A nanobody against a DUF447 family protein

A tryptophan on one of the target's helices sits within the binding site, which also takes in neighbouring helices and an exposed strand. The target is a DUF447 family protein from a Candidatus Bathyarchaeota archaeon, possibly a single domain of it, and the binder is a 126-residue nanobody that meets it mainly through CDR3. All structures and binding effects described here are computed, not measured.

Target sequence: MLEIDGRVTSLLDEVKARTGKKLVLIPRGDIPVRAAVVEGAGEKRIAIQYSPERCEAGDLAHELLRAIRLNDKEWRKMAPAGLEGRRASGWIEALVHTPWILLELRRRGLSSSGILMDNFEAALQYLETEDPPYCHVEDPKLRLVFSAVNYALYLLTKDSVDYGERGVAFGLLYRMKDPTALKLGEEAAKIVKDNGCLTLKEAERAMKEIFKLFDF

Starting nanobody: QVQLVESGGGLVQAGGSLRLSCAVSGRTHSLPNVGWFRQAPGKEREFVAGILWSKRTGYVADSAKGRFTISRDNAKNSVYLQMDSLKPEDTALYYCAATPFFFLMSIQSESFYLYWGQGTQVTVSS

Modelled complex:
Amino acid sequence: MLEIDGRVTSLLDEVKARTGKKLVLIPRGDIPVRAAVVEGAGEKRIAIQYSPERCEAGDLAHELLRAIRLNDKEWRKMAPAGLEGRRASGWIEALVHTPWILLELRRRGLSSSGILMDNFEAALQYLETEDPPYCHVEDPKLRLVFSAVNYALYLLTKDSVDYGERGVAFGLLYRMKDPTALKLGEEAAKIVKDNGCLTLKEAERAMKEIFKLFDF
Amino acid sequence: QVQLVESGGGLVQAGGSLRLSCAVSGRTHSLPNVGWFRQAPGKEREFVAGILWSKRTGYVADSAKGRFTISRDNAKNSVYLQMDSLKPEDTALYYCAATPFFFLMSIQSESFYLYWGQGTQVTVSS
Repeated sequence: MLEIDGRVTSLLDEVKARTGKKLVLIPRGDIPVRAAVVEGAGEKRIAIQYSPERCEAGDLAHELLRAIRLNDKEWRKMAPAGLEGRRASGWIEALVHTPWILLELRRRGLSSSGILMDNFEAALQYLETEDPPYCHVEDPKLRLVFSAVNYALYLLTKDSVDYGERGVAFGLLYRMKDPTALKLGEEAAKIVKDNGCLTLKEAERAMKEIFKLFDF
Repeated sequence: QVQLVESGGGLVQAGGSLRLSCAVSGRTHSLPNVGWFRQAPGKEREFVAGILWSKRTGYVADSAKGRFTISRDNAKNSVYLQMDSLKPEDTALYYCAATPFFFLMSIQSESFYLYWGQGTQVTVSS
């Protein structure tokens, strides 16, 4: 249970201490995700929505750790010019913070396999039912980037989450239906790994390189 | 295919009201999460209001708090933005956006929404 997990309560204190901001946890029934940081909660506040029924300690911890990274004074939110770059920036931001979040969860004996599996299952469903996945997105570049980012996230998380036989199917379907996104996703994951992304400067450098990879 | 059609924009005097509609159609595996964004001339697009998949009420941005209300009509597959006490500063192109799932982001982020409409113009005269 979230309220009695000392690893979670320790992270609540760390968010406040490291960011200097008031932390608000907002229980939400029937949301499509287990937990998510609420963007635009104000300069003095961090808000996280979570599903009381579905959110586990590791899922909330994942979003608490992400809140620490996104609210660090040294983290500069990057958005390339144009609406496409702004939409993609959040996707890329999720990639570059993933290595640090996964390391910190492991150090605490926690796993965000629930939140990561939910995202994987959604991506697999689009990959199974559309050719290419997300083919009805109005901007073909954003379609390709979103698909590539989802493949990169799979690559960065598959050692931490047991995707099982569906992980094999995911890779095979990408080779058949979206090979350009597969290649870009491999390159994005390599950029994240090569930079390490454990420090904010490493994550910033990776984010710039990935923007360049996607021609933003 | 998910399609979004905005309607209800137009010209209105300050202090007046408008109701924007977003008709959501197409194939989805769950009811979509819907948000409203706006872009004034020369400004960046900003979040206005959002409503989660199963909720009858949602979030409204601070700039519109107390004046705007978002609601959902599941029978019509539609989401509404009721805008009251309109100000000239509310003049903008209003976009409906939707996603049937979430990629590790908040409802207020543009990145949360995978599908976007073409927008409906709201003009508030003084």

Numbering runs sequentially along each chain, not by an antibody scheme. Substitutions are always in the binder.

Mutant 1. Lys55 to Gly in CDR2 accompanies Met105 to Val in CDR3. The lysine only grazes target Gly29, while the methionine lies against target Gly90 and Trp91. The mutant is a better predicted binder than the start and becomes the running best. Gly55 makes no lasting contact, and Val105 keeps only Gly90. Hydrogen bonds to target Arg66 and Glu39 also disappear, so the contacts do not explain the gain.

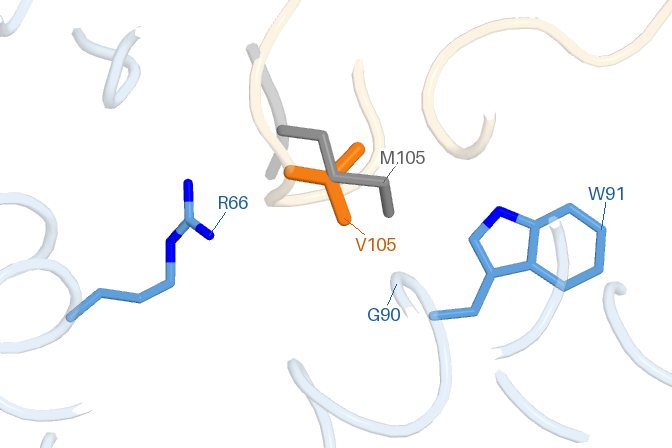
Met105 to Val beside target Arg66, Gly90 and Trp91, with the old side chain gray, the new one orange and target residues blue. In every panel, a dashed line is a polar contact in that particular model; only those that persist from model to model count as bonds in the text.

Mutant 2. Phe101 to Leu and Val105 to Pro both alter CDR3. The phenylalanine rests on target Ala122, Tyr126, Tyr134 and Phe146, and the valine on Gly90. The result is a poorer predicted binder. Both new residues merely brush the target, and binder Ser111 loses its hold on Gly90. Leucine may fill the aromatic pocket badly, and proline may distort the loop.

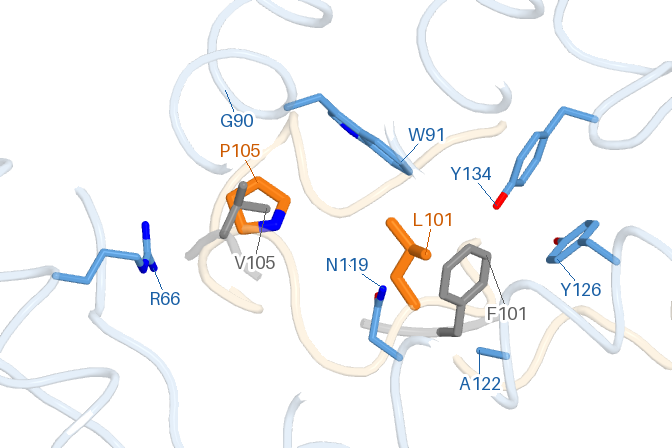
Phe101 to Leu and Val105 to Pro, with target Gly90, Trp91, Ala122, Tyr126 and Tyr134.

Mutant 3. Leu52 to Ala in CDR2 is paired with Pro100 to Ile in CDR3. The leucine touches target Ile31 and Pro32, and the proline Tyr126. Together they give a better predicted binder, and both are carried forward. Ile100 still meets Tyr126, while Ala52 hardly reaches the target. Binder His29 and Thr57 gain hydrogen bonds to target Gln125 and Asp30, and binder Asp62 forms a salt bridge with target Arg45. The smaller residue may let CDR2 settle closer, though neither substitution is tested alone.

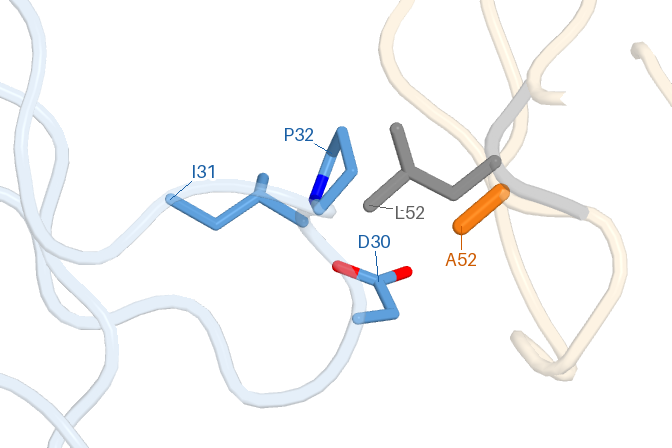
Leu52 to Ala beside target Asp30, Ile31 and Pro32.

Mutant 4. The substitutions are Ser109 to Arg and Ser111 to Gly. Ser109 skims target Glu39, whereas Ser111 hydrogen-bonds to the backbone of target Arg87 and Gly90. This is a far poorer predicted binder than the running best. Arg109 forms salt bridges with target Glu39 and Glu93, but Gly111 retains only a main-chain bond to Trp91. The new charge pairs probably cannot make up for the missing hydroxyl.

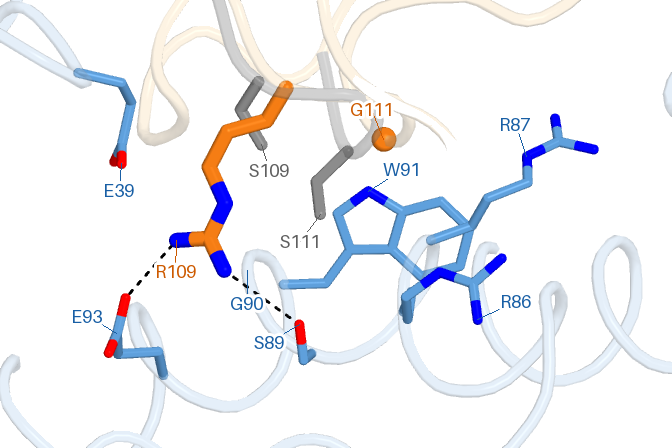
Ser109 to Arg and Ser111 to Gly, with target Glu39, Arg87, Gly90, Trp91 and Glu93.

Mutant 5. Phe101 to Val comes with Gln108 to Phe. Here Phe101 contacts target Ala122 and Tyr126, and the glutamine lightly touches Val38, Glu39 and Gln49. A poorer predicted binder results. Phe108 settles on Val38 and Gln49, but Val101 reaches only Ala122, and several hydrogen bonds elsewhere vanish. Valine is probably too short to replace the ring.

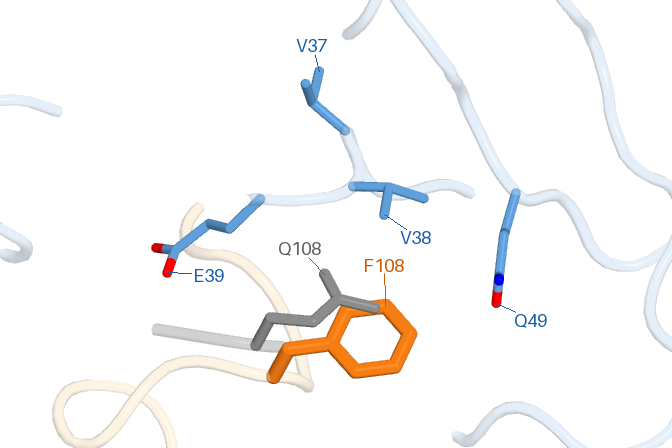
Gln108 to Phe beside target Val37, Val38, Glu39 and Gln49.

Mutant 6. Ser106 to Asn and Gln108 to Asp face the target's strand and the loop after it. The serine hydrogen-bonds to the backbone of target Val37 and Glu39, while the glutamine makes only glancing contact. The pair yields a better predicted binder and joins the running best. Asn106 lies against Val37 and Glu39 and hydrogen-bonds to target Arg66. Asp108 bonds to the backbone of Glu39 and Gly40, despite the nearby like charge of Glu39. These short polar side chains may anchor CDR3 more firmly, as binder Phe101 also gains contact with target Asn119 and Ala123.

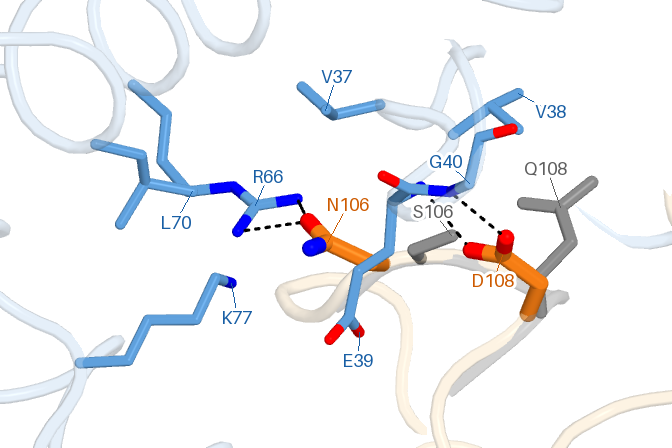
Ser106 to Asn and Gln108 to Asp, with target Val37, Val38, Glu39, Gly40 and Arg66.

Mutant 7. Phe101 to Tyr is combined with Ser111 to Gly. The phenylalanine is now surrounded by target Asn119, Ala122, Ala123, Tyr126, Tyr134 and Phe146, and the serine bonds to the backbone of Arg86, Arg87 and Gly90. The combination is a much poorer predicted binder. Tyr101 keeps only Ala122, and Gly111 only its main-chain bond to Trp91. The pocket may lack room for an added hydroxyl, although the serine's loss could account for much of the drop.

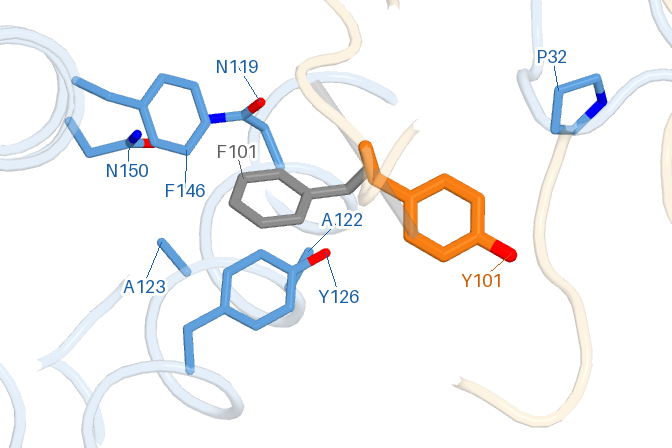
Phe101 to Tyr among target Asn119, Ala122, Ala123, Tyr126 and Phe146.

Mutant 8. Glu110 to Gly and Ser111 to Arg change adjacent residues. The glutamate forms a salt bridge with target Arg86, beside the serine's bonds to the helix backbone. Against the running best, this is a far poorer predicted binder. The pose shifts, Gly110 has no stable contact, and Arg111 pairs with target Glu39 and Glu93. Arginine is probably too long for the serine's close seat against Gly90.

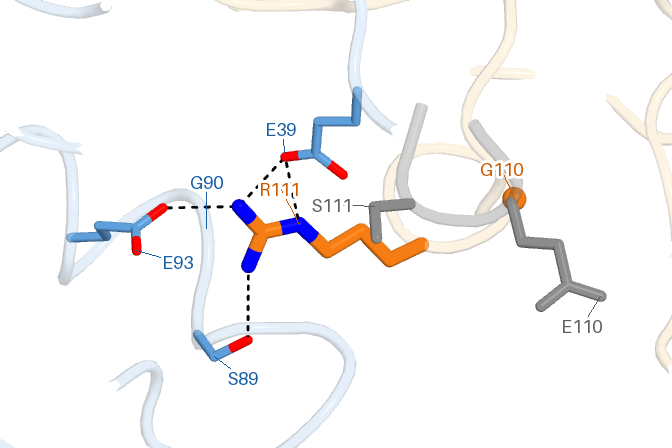
Glu110 to Gly and Ser111 to Arg near target Glu39, Ser89, Gly90 and Glu93, with the old binder laid onto the new pose.

Mutant 9. Asp108 to Leu accompanies Ser111 to Arg. Both old side chains bond to target backbone, the aspartate at Glu39 and Gly40 and the serine at Arg86, Arg87 and Gly90. Out of this comes a much poorer predicted binder, with a shifted pose. Leu108 touches only target Val38. Arg111 reaches Glu39 and Glu93 and bonds to the Arg86 backbone, but approaches the like charge of Lys77. Salt bridges again seem a weak substitute for closely fitted polar anchors.

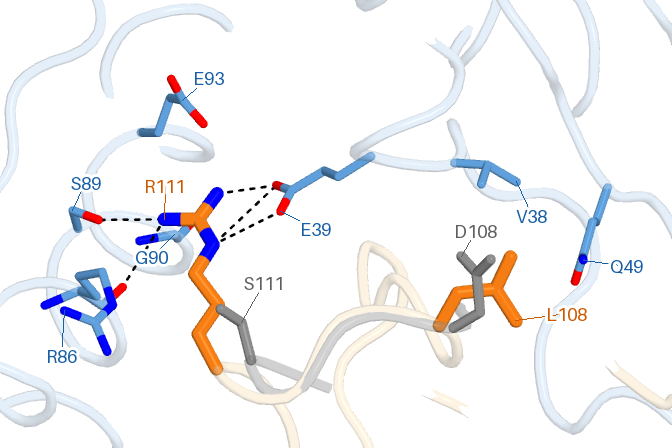
Asp108 to Leu and Ser111 to Arg near target Val38, Glu39, Arg86 and Glu93, with the old binder laid onto the new pose.

Mutant 10. Phe103 to Tyr and Leu104 to Trp enlarge two CDR3 side chains. The phenylalanine lies on target Val33, Asp118 and Asn119, and the leucine on Ile115, Leu116 and Leu153. The mutant is a poorer predicted binder. Yet Tyr103 adds hydrogen bonds to target Arg34 and Asp118, and Trp104 extends to His62, Ala94, Thr98 and Thr157. Binder Phe101 loses Asn119 and Ala123, so the added bulk may displace it.

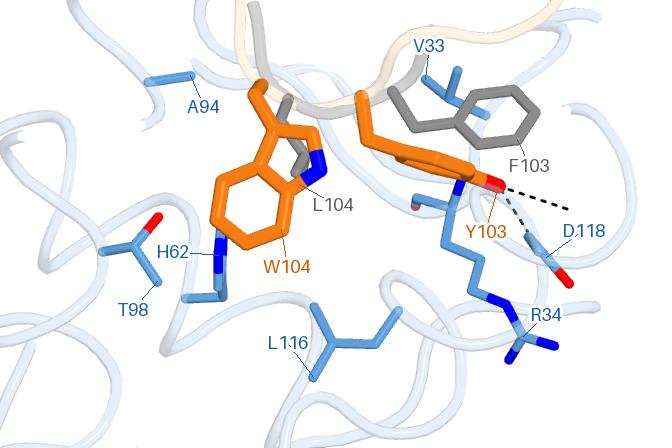
Phe103 to Tyr and Leu104 to Trp, with target Arg34, His62, Ala94, Leu116 and Asp118.

Mutant 11. Phe102 to Leu is paired with Ser111 to Asp. The ring sits among target Trp91, Phe146, Val149 and Asn150, and the serine against Gly90. These substitutions make a far poorer predicted binder. Leu102 trades that pocket for target Val33. Asp111 keeps bonds to Gly90 and Trp91 but loses those to the Arg86 and Arg87 backbone, plausibly because its carboxylate cannot donate a hydrogen bond as a hydroxyl does. Either change could drive the decline.

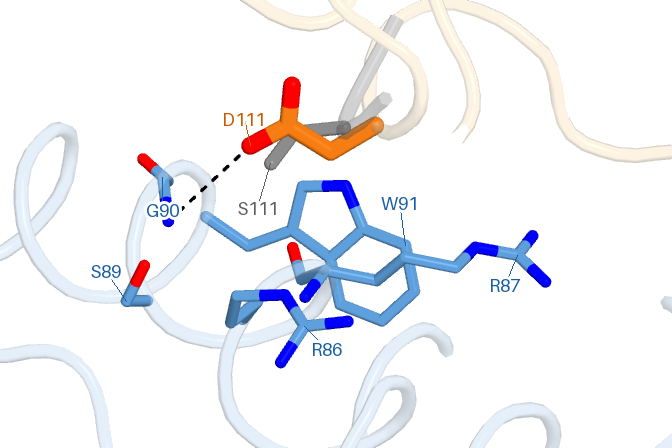
Ser111 to Asp beside target Arg86, Arg87, Gly90 and Trp91.

Mutant 12. Thr57 to Ile in CDR2 comes with Leu114 to Ala in CDR3. The threonine hydrogen-bonds to target Asp30, and the leucine covers Val137 and Phe146. What results is a much poorer predicted binder. Ile57 cannot make the threonine's bond, and Ala114 keeps only its main-chain bond to target Arg87. Losing a polar link and hydrophobic cover together is the likely cost.

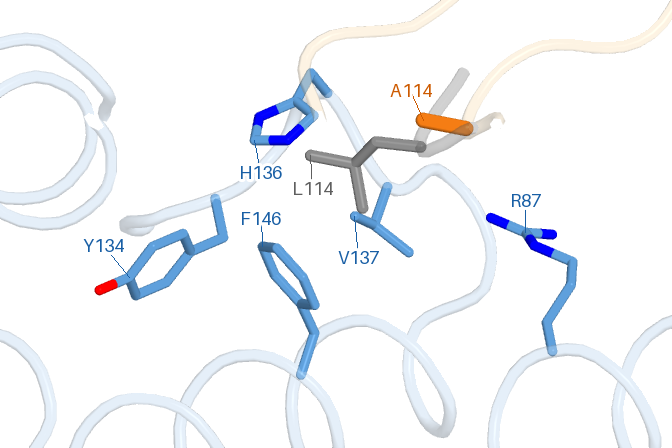
Leu114 to Ala, with target Arg87, Tyr134, Val137 and Phe146.

Mutant 13. The substitutions are Ala52 to Glu and Glu110 to Gly. The alanine rests on target Pro32, and the glutamate pairs with Arg86. This is a far poorer predicted binder, and no reliable pose emerges, so its contacts cannot be read. An acid near target Asp30 and the removal of a salt bridge are possible causes only.

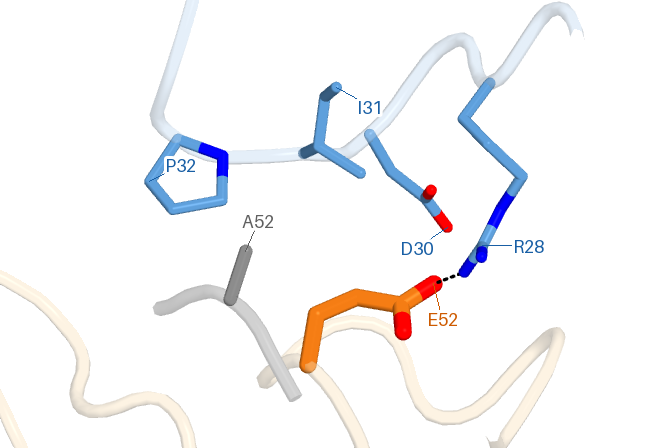
Ala52 to Glu near target Arg28, Asp30, Ile31 and Pro32.

Mutant 14. Phe101 to Asn is combined with Asp108 to Leu. The ring fills the pocket by target Tyr126, and the aspartate holds the backbone of Glu39 and Gly40. The pair gives a much poorer predicted binder. The pose moves, Asn101 finds no steady partner, and Leu108 touches only target Val38. Each side chain appears mismatched, one polar at a largely hydrophobic pocket and the other nonpolar beside exposed backbone.

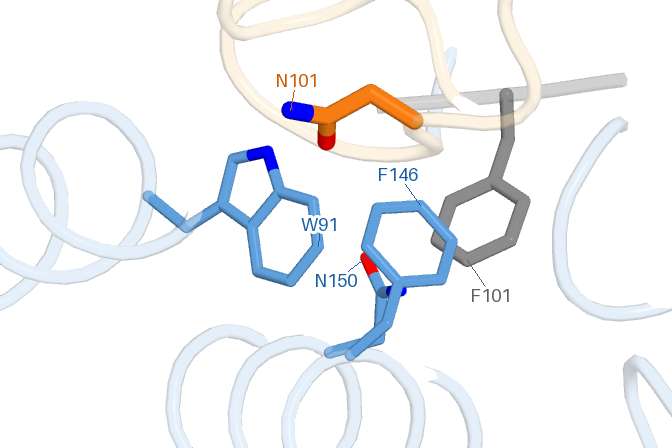
Phe101 to Asn near target Trp91, Phe146 and Asn150, with the old binder laid onto the new pose.

The best design overall is mutant 6, carrying Leu52 to Ala, Lys55 to Gly, Pro100 to Ile, Met105 to Val, Ser106 to Asn and Gln108 to Asp. It is a far better predicted binder than the start, with moderate confidence in its modelled interface.

Final nanobody: QVQLVESGGGLVQAGGSLRLSCAVSGRTHSLPNVGWFRQAPGKEREFVAGIAWSGRTGYVADSAKGRFTISRDNAKNSVYLQMDSLKPEDTALYYCAATIFFFLVNIDSESFYLYWGQGTQVTVSS

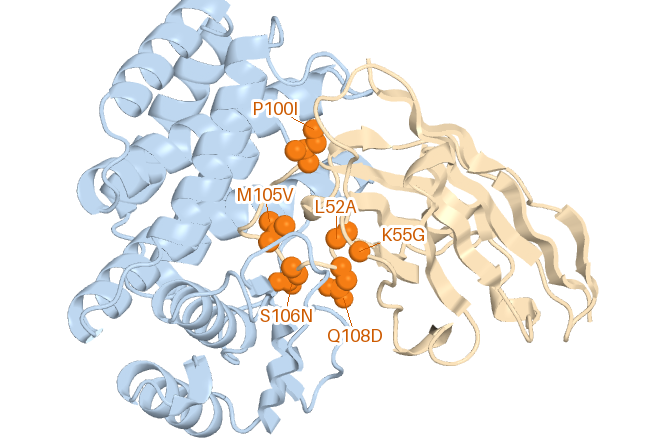
The whole final complex, with the target pale blue, the binder pale orange and side chains that differ from the start as orange spheres.

Since every substitution comes paired, preferences at single positions are inferences. The predictions favor a hydrophobic CDR3 core: binder Phe101 by target Tyr126, Phe102 by Trp91, Phe103 and Leu104 at their present size, and Leu114 over Val137 and Phe146. Around it they favor short polar side chains, with Ser111 on the helix backbone at Arg86 to Gly90, and Asn106 and Asp108 beside Glu39. They also favor keeping Glu110 opposite target Arg86, Thr57 opposite Asp30, and a small residue at 52 against Pro32. The changes to avoid, on this computed evidence, are replacing Phe101 or Ser111, enlarging 103 and 104 together, and giving up backbone hydrogen bonds for salt bridges or hydrophobic contact.